# Designing a minibinder against a HIRAN domain

The surface this binder covers is rich in aromatic side chains. A tyrosine, two tryptophans and two phenylalanines spread across helices and loops, with charged residues nearby. The target is a HIRAN domain protein from Coriobacteriales, possibly one domain of a longer chain, and the 72-residue minibinder meets it with its second and third helices.

Target sequence: MAERSKNYCYFYIAGFKYWDGLFVQSKLKVGQKLRLVPELDNPFDPHAIAIYRKKTKLGFVPRKLNEGLAQLLYFGHGEIFETYVAEVNLDGDPWERVAVSIRVKDAR

Starting binder: MSEEEKVRERAFSILKNELGMSEEEVEELRYLMSQVVRNVARMLAKLPPEKRYAELLELARWLKSEWEEMNQ

A model of the two together, with the target as the first chain:
Amino acid sequence: MAERSKNYCYFYIAGFKYWDGLFVQSKLKVGQKLRLVPELDNPFDPHAIAIYRKKTKLGFVPRKLNEGLAQLLYFGHGEIFETYVAEVNLDGDPWERVAVSIRVKDAR
Amino acid sequence: MSEEEKVRERAFSILKNELGMSEEEVEELRYLMSQVVRNVARMLAKLPPEKRYAELLELARWLKSEWEEMNQ
Repeated sequence: MAERSKNYCYFYIAGFKYWDGLFVQSKLKVGQKLRLVPELDNPFDPHAIAIYRKKTKLGFVPRKLNEGLAQLLYFGHGEIFETYVAEVNLDGDPWERVAVSIRVKDAR
Repeated sequence: MSEEEKVRERAFSILKNELGMSEEEVEELRYLMSQVVRNVARMLAKLPPEKRYAELLELARWLKSEWEEMNQ
């Protein structure tokens, strides 16, 4: 049976080791809802998309995935996305510690 | 000198002197460094002194990798 939402992308949070989520990582659980926040004033990457759980910055959408997603968010289409913690591997490599699933709601 | 300034100076020194970046290239990383430096300083403070250089080297390598992705 087909899912009501469709997978858009799946990735490990870029830079997780260096953002605020590191210090509260024991509170992260699979299934938690996340927010995608474009950083429009980011001079380093104009397509940068920060990832938050509540008020805690977890890191970024990987640069290789962010341009199309940033454009959709700019044009107000962000409500079609549901973003969730997909993996939490606290004993693993910091670069693969937290995975995220971004899904598109079935708009039909 | 603040702990954050020490972290930045050490990481930038590694970028220039060990990882081969120019002064101009390292300046392009100042914004990103400013965003992470407090958390790195906090992380380093929790480490034994003998492990701190390895973390600074890893930070420098991460910064260089981010710079390289920007310039692809």

All structures and binding effects described here are computed, not measured. Each trial makes one or two swaps in the binder and is compared with the parent, the best design up to that point.

## The Phe44 loop and the charged flanks

Trial 1 changes methionine 70 to arginine, and predicted binding is much weaker. Met70, on helix 3, rests against the target's Phe44, whereas the variant cannot be placed reliably on the target. A charge near the target's Arg63 may be awkward in this parent, but without a dependable structure the cause stays open.

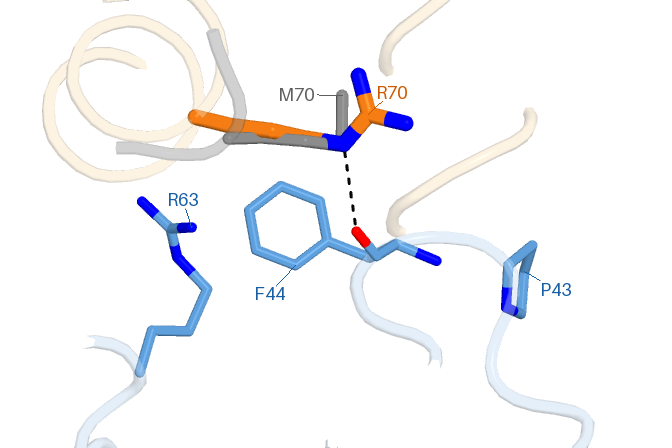
Methionine 70 to arginine near the target's Pro43, Phe44 and Arg63, with the old side chain gray, the new one orange and target residues blue. Dashes in these pictures mark polar contacts in a single prediction; only those that persist from model to model count as bonds in the text.

In trial 2, glutamate 69 to glutamine, computed binding goes down sharply. Glu69, also on helix 3, only grazes the target's Arg63, and the variant's placement is uncertain. Losing a negative charge near that arginine could matter, though so faint a contact hardly explains the size of the drop.

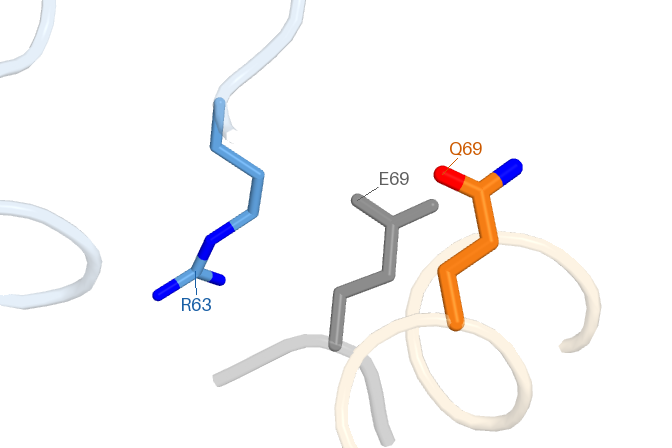
Glutamate 69 to glutamine beside the target's Arg63.

Trial 3 pairs glutamate 55 to isoleucine with glutamate 58 to aspartate, and is predicted to destabilize the complex greatly. Both helix 3 glutamates form salt bridges with the target's Lys17, and no trustworthy arrangement emerges without them. Isoleucine has no charge and aspartate has less reach, so either swap could be responsible.

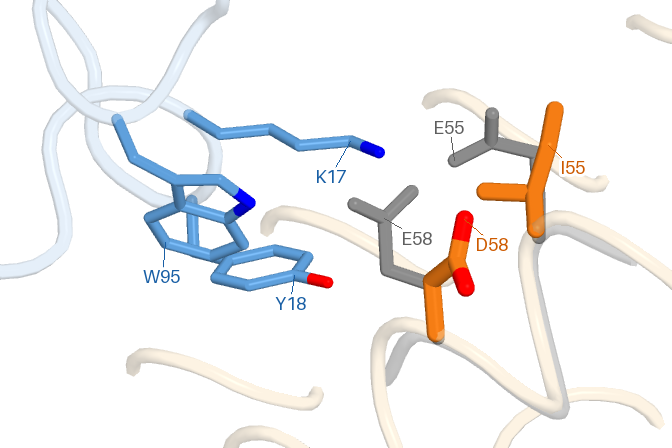
Glutamate 55 to isoleucine and glutamate 58 to aspartate, overlaid on the parent's pose, with the target's Lys17, Tyr18 and Trp95.

With leucine 29 to tyrosine and lysine 46 to phenylalanine, trial 4 is predicted to bind far worse. On helix 2, Leu29 leans on the target's Phe44 and Lys46 brushes its Phe23. Placing rings beside rings can look attractive, but the modelled complex becomes unreliable, perhaps because one of them does not fit.

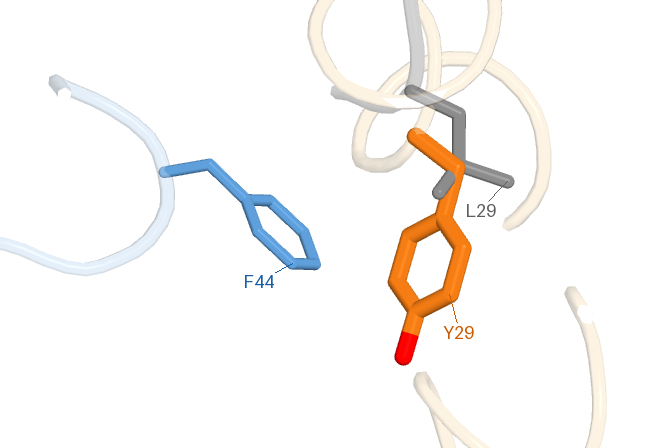
Leucine 29 to tyrosine next to the target's Phe44.

Trial 5 combines arginine 42 to proline with glutamate 66 to isoleucine, and computed binding falls steeply. In the parent, Arg42 lies against the target's Phe23 and Glu66 against its Phe44, while the variant finds no clear position. Proline lacks the backbone NH that helix 2 needs and is a plausible culprit, although the lost charge at 66 may contribute.

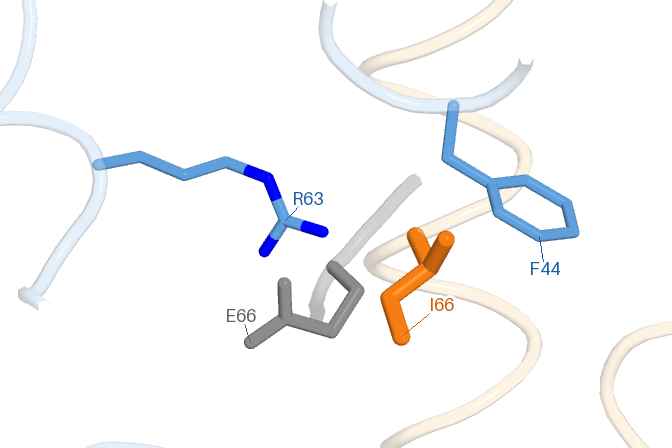
Glutamate 66 to isoleucine near the target's Phe44 and Arg63.

Leucine 29 to glycine and methionine 70 to lysine, in trial 6, leave predicted binding about the same. Gly29 gives up the contact with the target's Phe44, while Lys70 keeps methionine's, presumably through its long hydrocarbon stem. Leu29 thus seems dispensable here, unless the swaps offset each other. The parent remains the starting design.

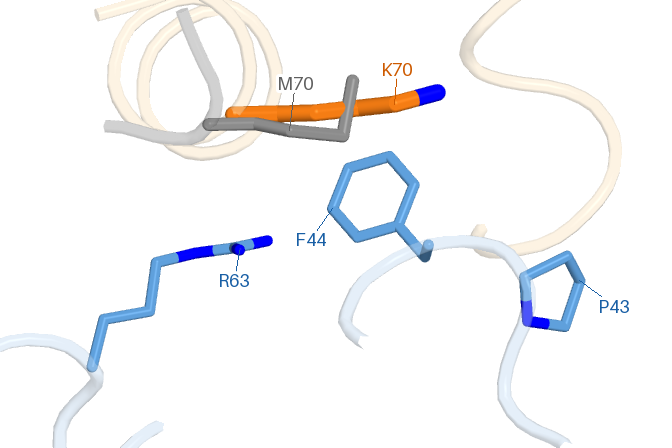
Methionine 70 to lysine with the target's Pro43, Phe44 and Arg63.

## Across the aromatic face

Trial 7 makes glutamine 35 to methionine and glutamate 69 to aspartate, and is predicted to bind more weakly. Met35, on helix 2, touches the target's Trp19 just as glutamine does, and Asp69 makes fuller contact with the target's Arg63 than glutamate does. These contacts do not explain the decline.

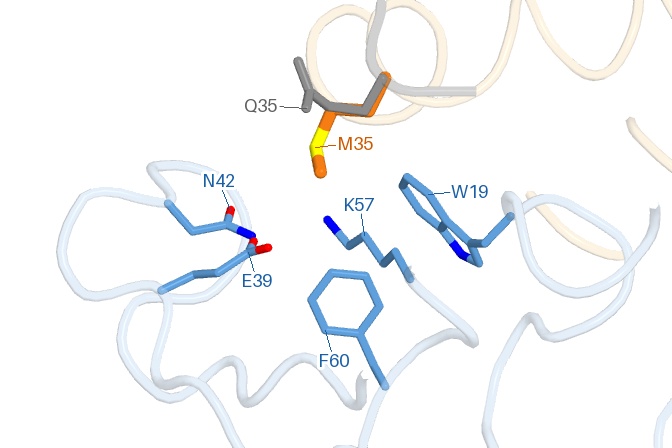
Glutamine 35 to methionine among the target's Trp19, Glu39, Asn42, Lys57 and Phe60.

For trial 8, leucine 59 to glutamate plus glutamate 66 to arginine, predicted binding is far weaker. The original helix 3 residues touch the target's Tyr18 and Phe44 respectively, and the variant has no dependable binding geometry. Burying a carboxylate against Tyr18 would be costly, and a positive charge at 66 could repel the target's Arg63.

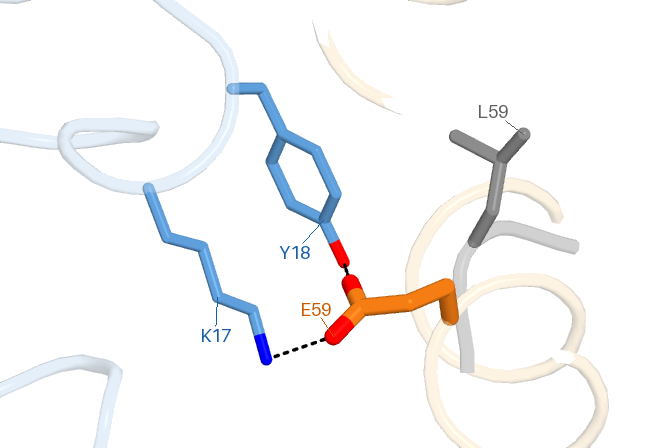
Leucine 59 to glutamate beside the target's Lys17 and Tyr18.

Trial 9 introduces tyrosine 31 to tryptophan and proline 48 to serine, and computed binding goes up. Tyr31, on helix 2, reaches only the target's Pro43, whereas the larger indole spans Asn42, Pro43 and Phe44. Position 48 sits in a binder loop and has no lasting target contact as either residue. Broader coverage by tryptophan is the likelier explanation, though it is not tested alone. Both swaps pass into the new parent.

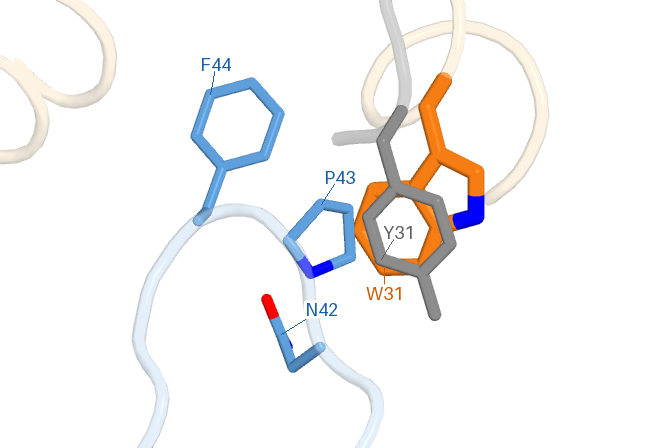
Tyrosine 31 to tryptophan against the target's Asn42, Pro43 and Phe44.

Glutamate 66 to arginine with methionine 70 to lysine, trial 10, is predicted to destabilize the complex severely. In this parent Glu66 forms a salt bridge with the target's Arg63. Arg66 loses it and only skims Phe44, although Lys70 keeps its contact with that ring. Elsewhere, the binder's Asn39 loses its hydrogen bond to the backbone of the target's Tyr18, Met43 leaves that tyrosine, and Glu69 leaves Arg63. Since Lys70 is tolerated in trial 6, suspicion falls on the charge reversal at 66.

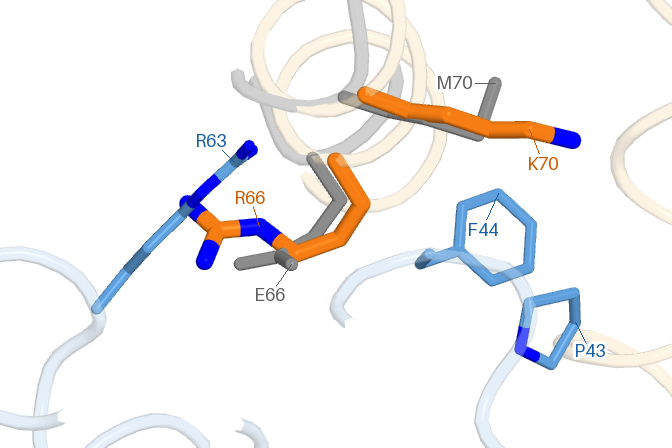
Glutamate 66 to arginine and methionine 70 to lysine near the target's Pro43, Phe44 and Arg63.

Trial 11 changes tryptophan 62 to glutamine, and the variant is predicted to bind much more weakly. From helix 3, Trp62 contacts both Tyr18 and Trp95 of the target, and without it the binder's position is poorly defined. A smaller, polar side chain probably cannot replace that broad aromatic surface.

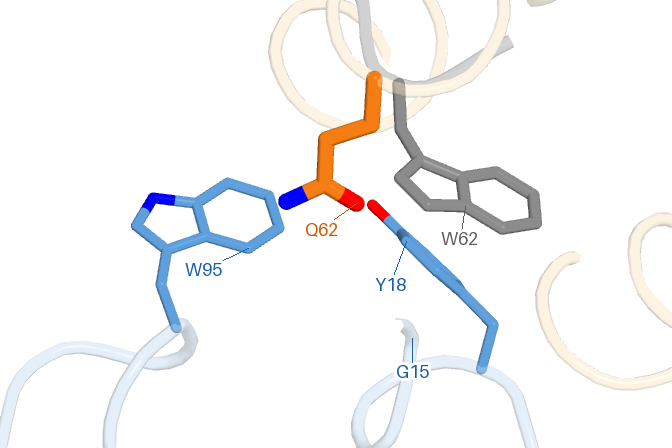
Tryptophan 62 to glutamine, overlaid on the parent's pose, with the target's Gly15, Tyr18 and Trp95.

After arginine 42 to serine in trial 12, computed binding goes down. Serine still touches the target's Phe23, but it likely covers less of the ring, and it cannot offer arginine's cation–π attraction.

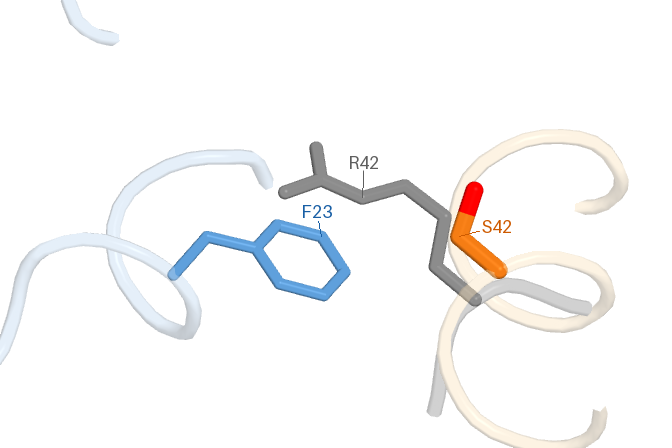
Arginine 42 to serine beside the target's Phe23.

## Helix 3 from Tyr18 to Arg63

Trial 13 joins leucine 59 to phenylalanine with methionine 70 to arginine, and is predicted to bind more tightly. Phe59 stays against the target's Tyr18, now ring to ring, although a backbone hydrogen bond between these positions drops out, as does the contact from the binder's Met43 to Tyr18. Arg70 keeps the Phe44 contact and adds a hydrogen bond to that residue's backbone.

Arginine 70 on its own is predicted to be very harmful in trial 1, so its effect apparently depends on context, which now includes Trp31, Ser48 and Phe59. Neither swap can take sole credit, and both are carried forward.

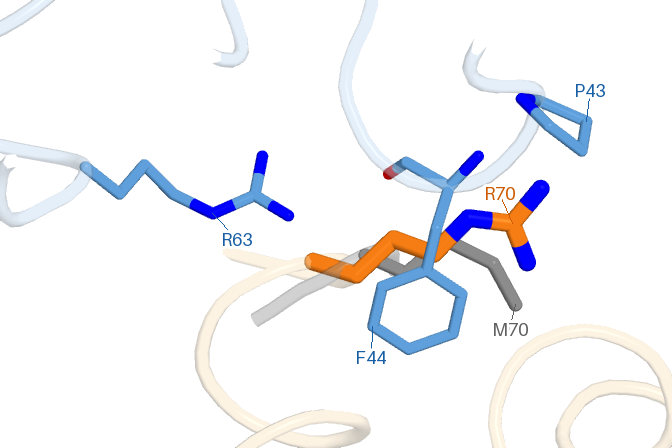
Methionine 70 to arginine with the target's Pro43, Phe44 and Arg63.

In trial 14, glutamate 66 to aspartate and glutamate 69 to aspartate, predicted binding is far weaker. Asp66 no longer reaches the target's Phe44, while Asp69 settles against its Arg63. The binder's Arg70 also meets Arg63, bringing like charges together, and Leu29 and Leu32 both come away from Phe44. The shorter acids appear to disturb the fit around the whole loop.

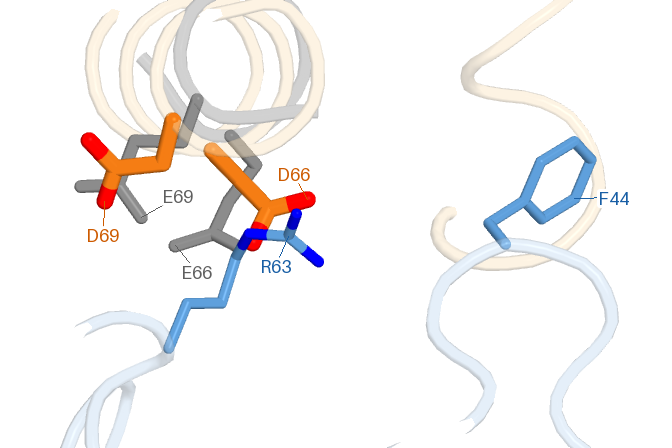
Glutamate 66 to aspartate and glutamate 69 to aspartate near the target's Phe44 and Arg63.

Trial 15 tries leucine 29 to isoleucine with glutamate 66 to aspartate, and is predicted to bind worse. Both positions lose the target's Phe44, as does the binder's Leu32. Asp66 gains a salt bridge with the target's Arg63, but Arg70 again crowds that positive charge. The shared pattern with trial 14 suggests that glutamate's length matters at 66 as well as its charge.

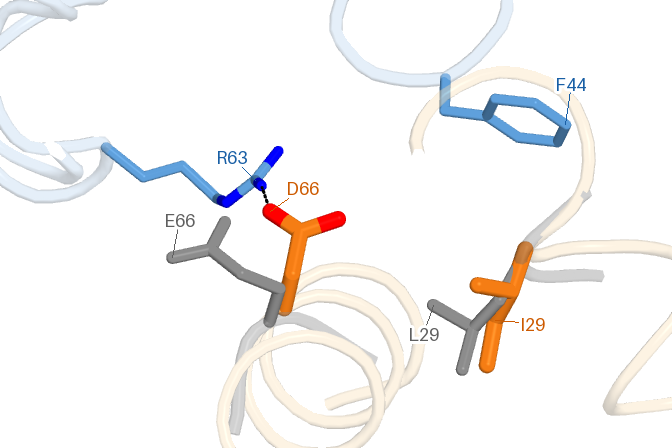
Leucine 29 to isoleucine and glutamate 66 to aspartate with the target's Phe44 and Arg63.

## Behind the contact surface

Arginine 52 to alanine, trial 16, leaves computed binding essentially unchanged. Neither side chain at this helix 3 position holds on to the target. The binder's Met43 regains its contact with the target's Tyr18, to no evident benefit, and the parent keeps Arg52.

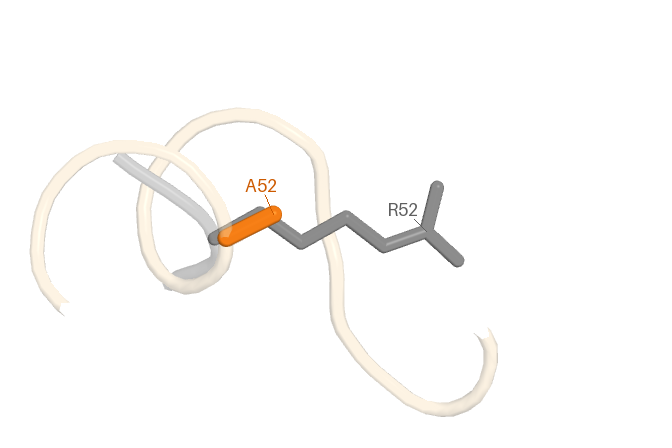
Arginine 52 to alanine, with no target residue close enough to be drawn.

Trial 17 changes methionine 33 to alanine and is predicted to stabilize the complex. This helix 2 position has no persistent target contact before or after. Elsewhere, the binder's Met43 returns to the target's Tyr18, and Arg70 comes against its Arg63. Both contacts also appear in trials without a gain, so they do not explain this one. Alanine may favor the helix or let it settle differently, and the swap is kept.

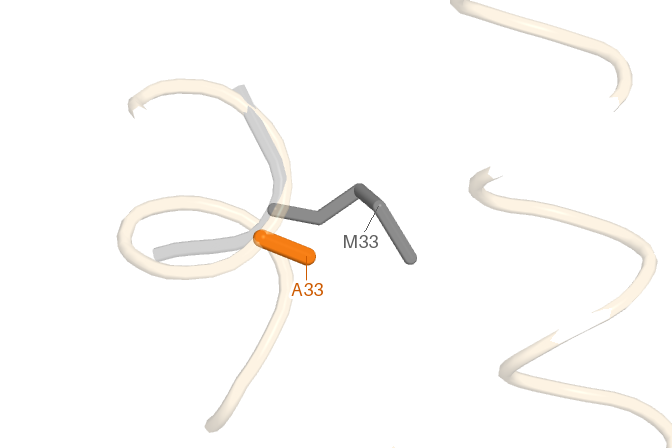
Methionine 33 to alanine, with no target residue near enough to be shown.

## The interface as a whole

The best design overall comes from trial 17 and is predicted to bind far better than the start, with a confidently modelled interface. It carries Trp31, Ala33, Ser48, Phe59 and Arg70.

Final binder: MSEEEKVRERAFSILKNELGMSEEEVEELRWLASQVVRNVARMLAKLSPEKRYAELLEFARWLKSEWEERNQ

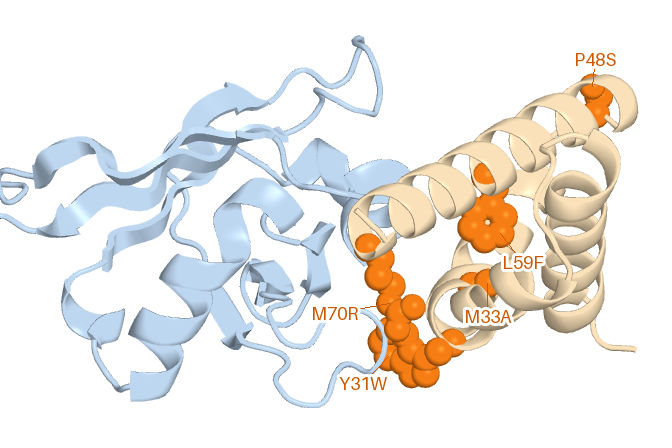
The final complex, with the target pale blue, the binder pale orange and the side chains that differ from the start as orange spheres.

The predictions favor broad, largely nonpolar coverage of the target's rings. Around its Tyr18, the binder uses Val36, Val40, Met43, Phe59 and especially Trp62, which also reaches Gly15 and Trp95. Position 59 regains its backbone hydrogen bond to Tyr18 in the final model. The binder's Asn39 hydrogen bonds to the Tyr18 backbone and to Asp20, while Gln35 covers Trp19 and a long Arg42 lies against Phe23.

At the target's Phe44 loop, the favored binder has a large aromatic at 31, leucines at 29 and 32, and a full-length glutamate at 66. Arg70 hydrogen bonds to the backbones of the target's Pro43 and Phe44, but is favored only alongside other swaps. Glutamates are also preferred at 55, which pairs with the target's Lys17, and at 69, near its Arg63.

The predictions argue against shrinking Trp62 or Arg42 and against neutralizing Glu69. With less certainty, because these swaps come in pairs, they also disfavor shortening or reversing the acid at 66, weakening the acids facing Lys17, placing a charge at 59 and putting proline into helix 2.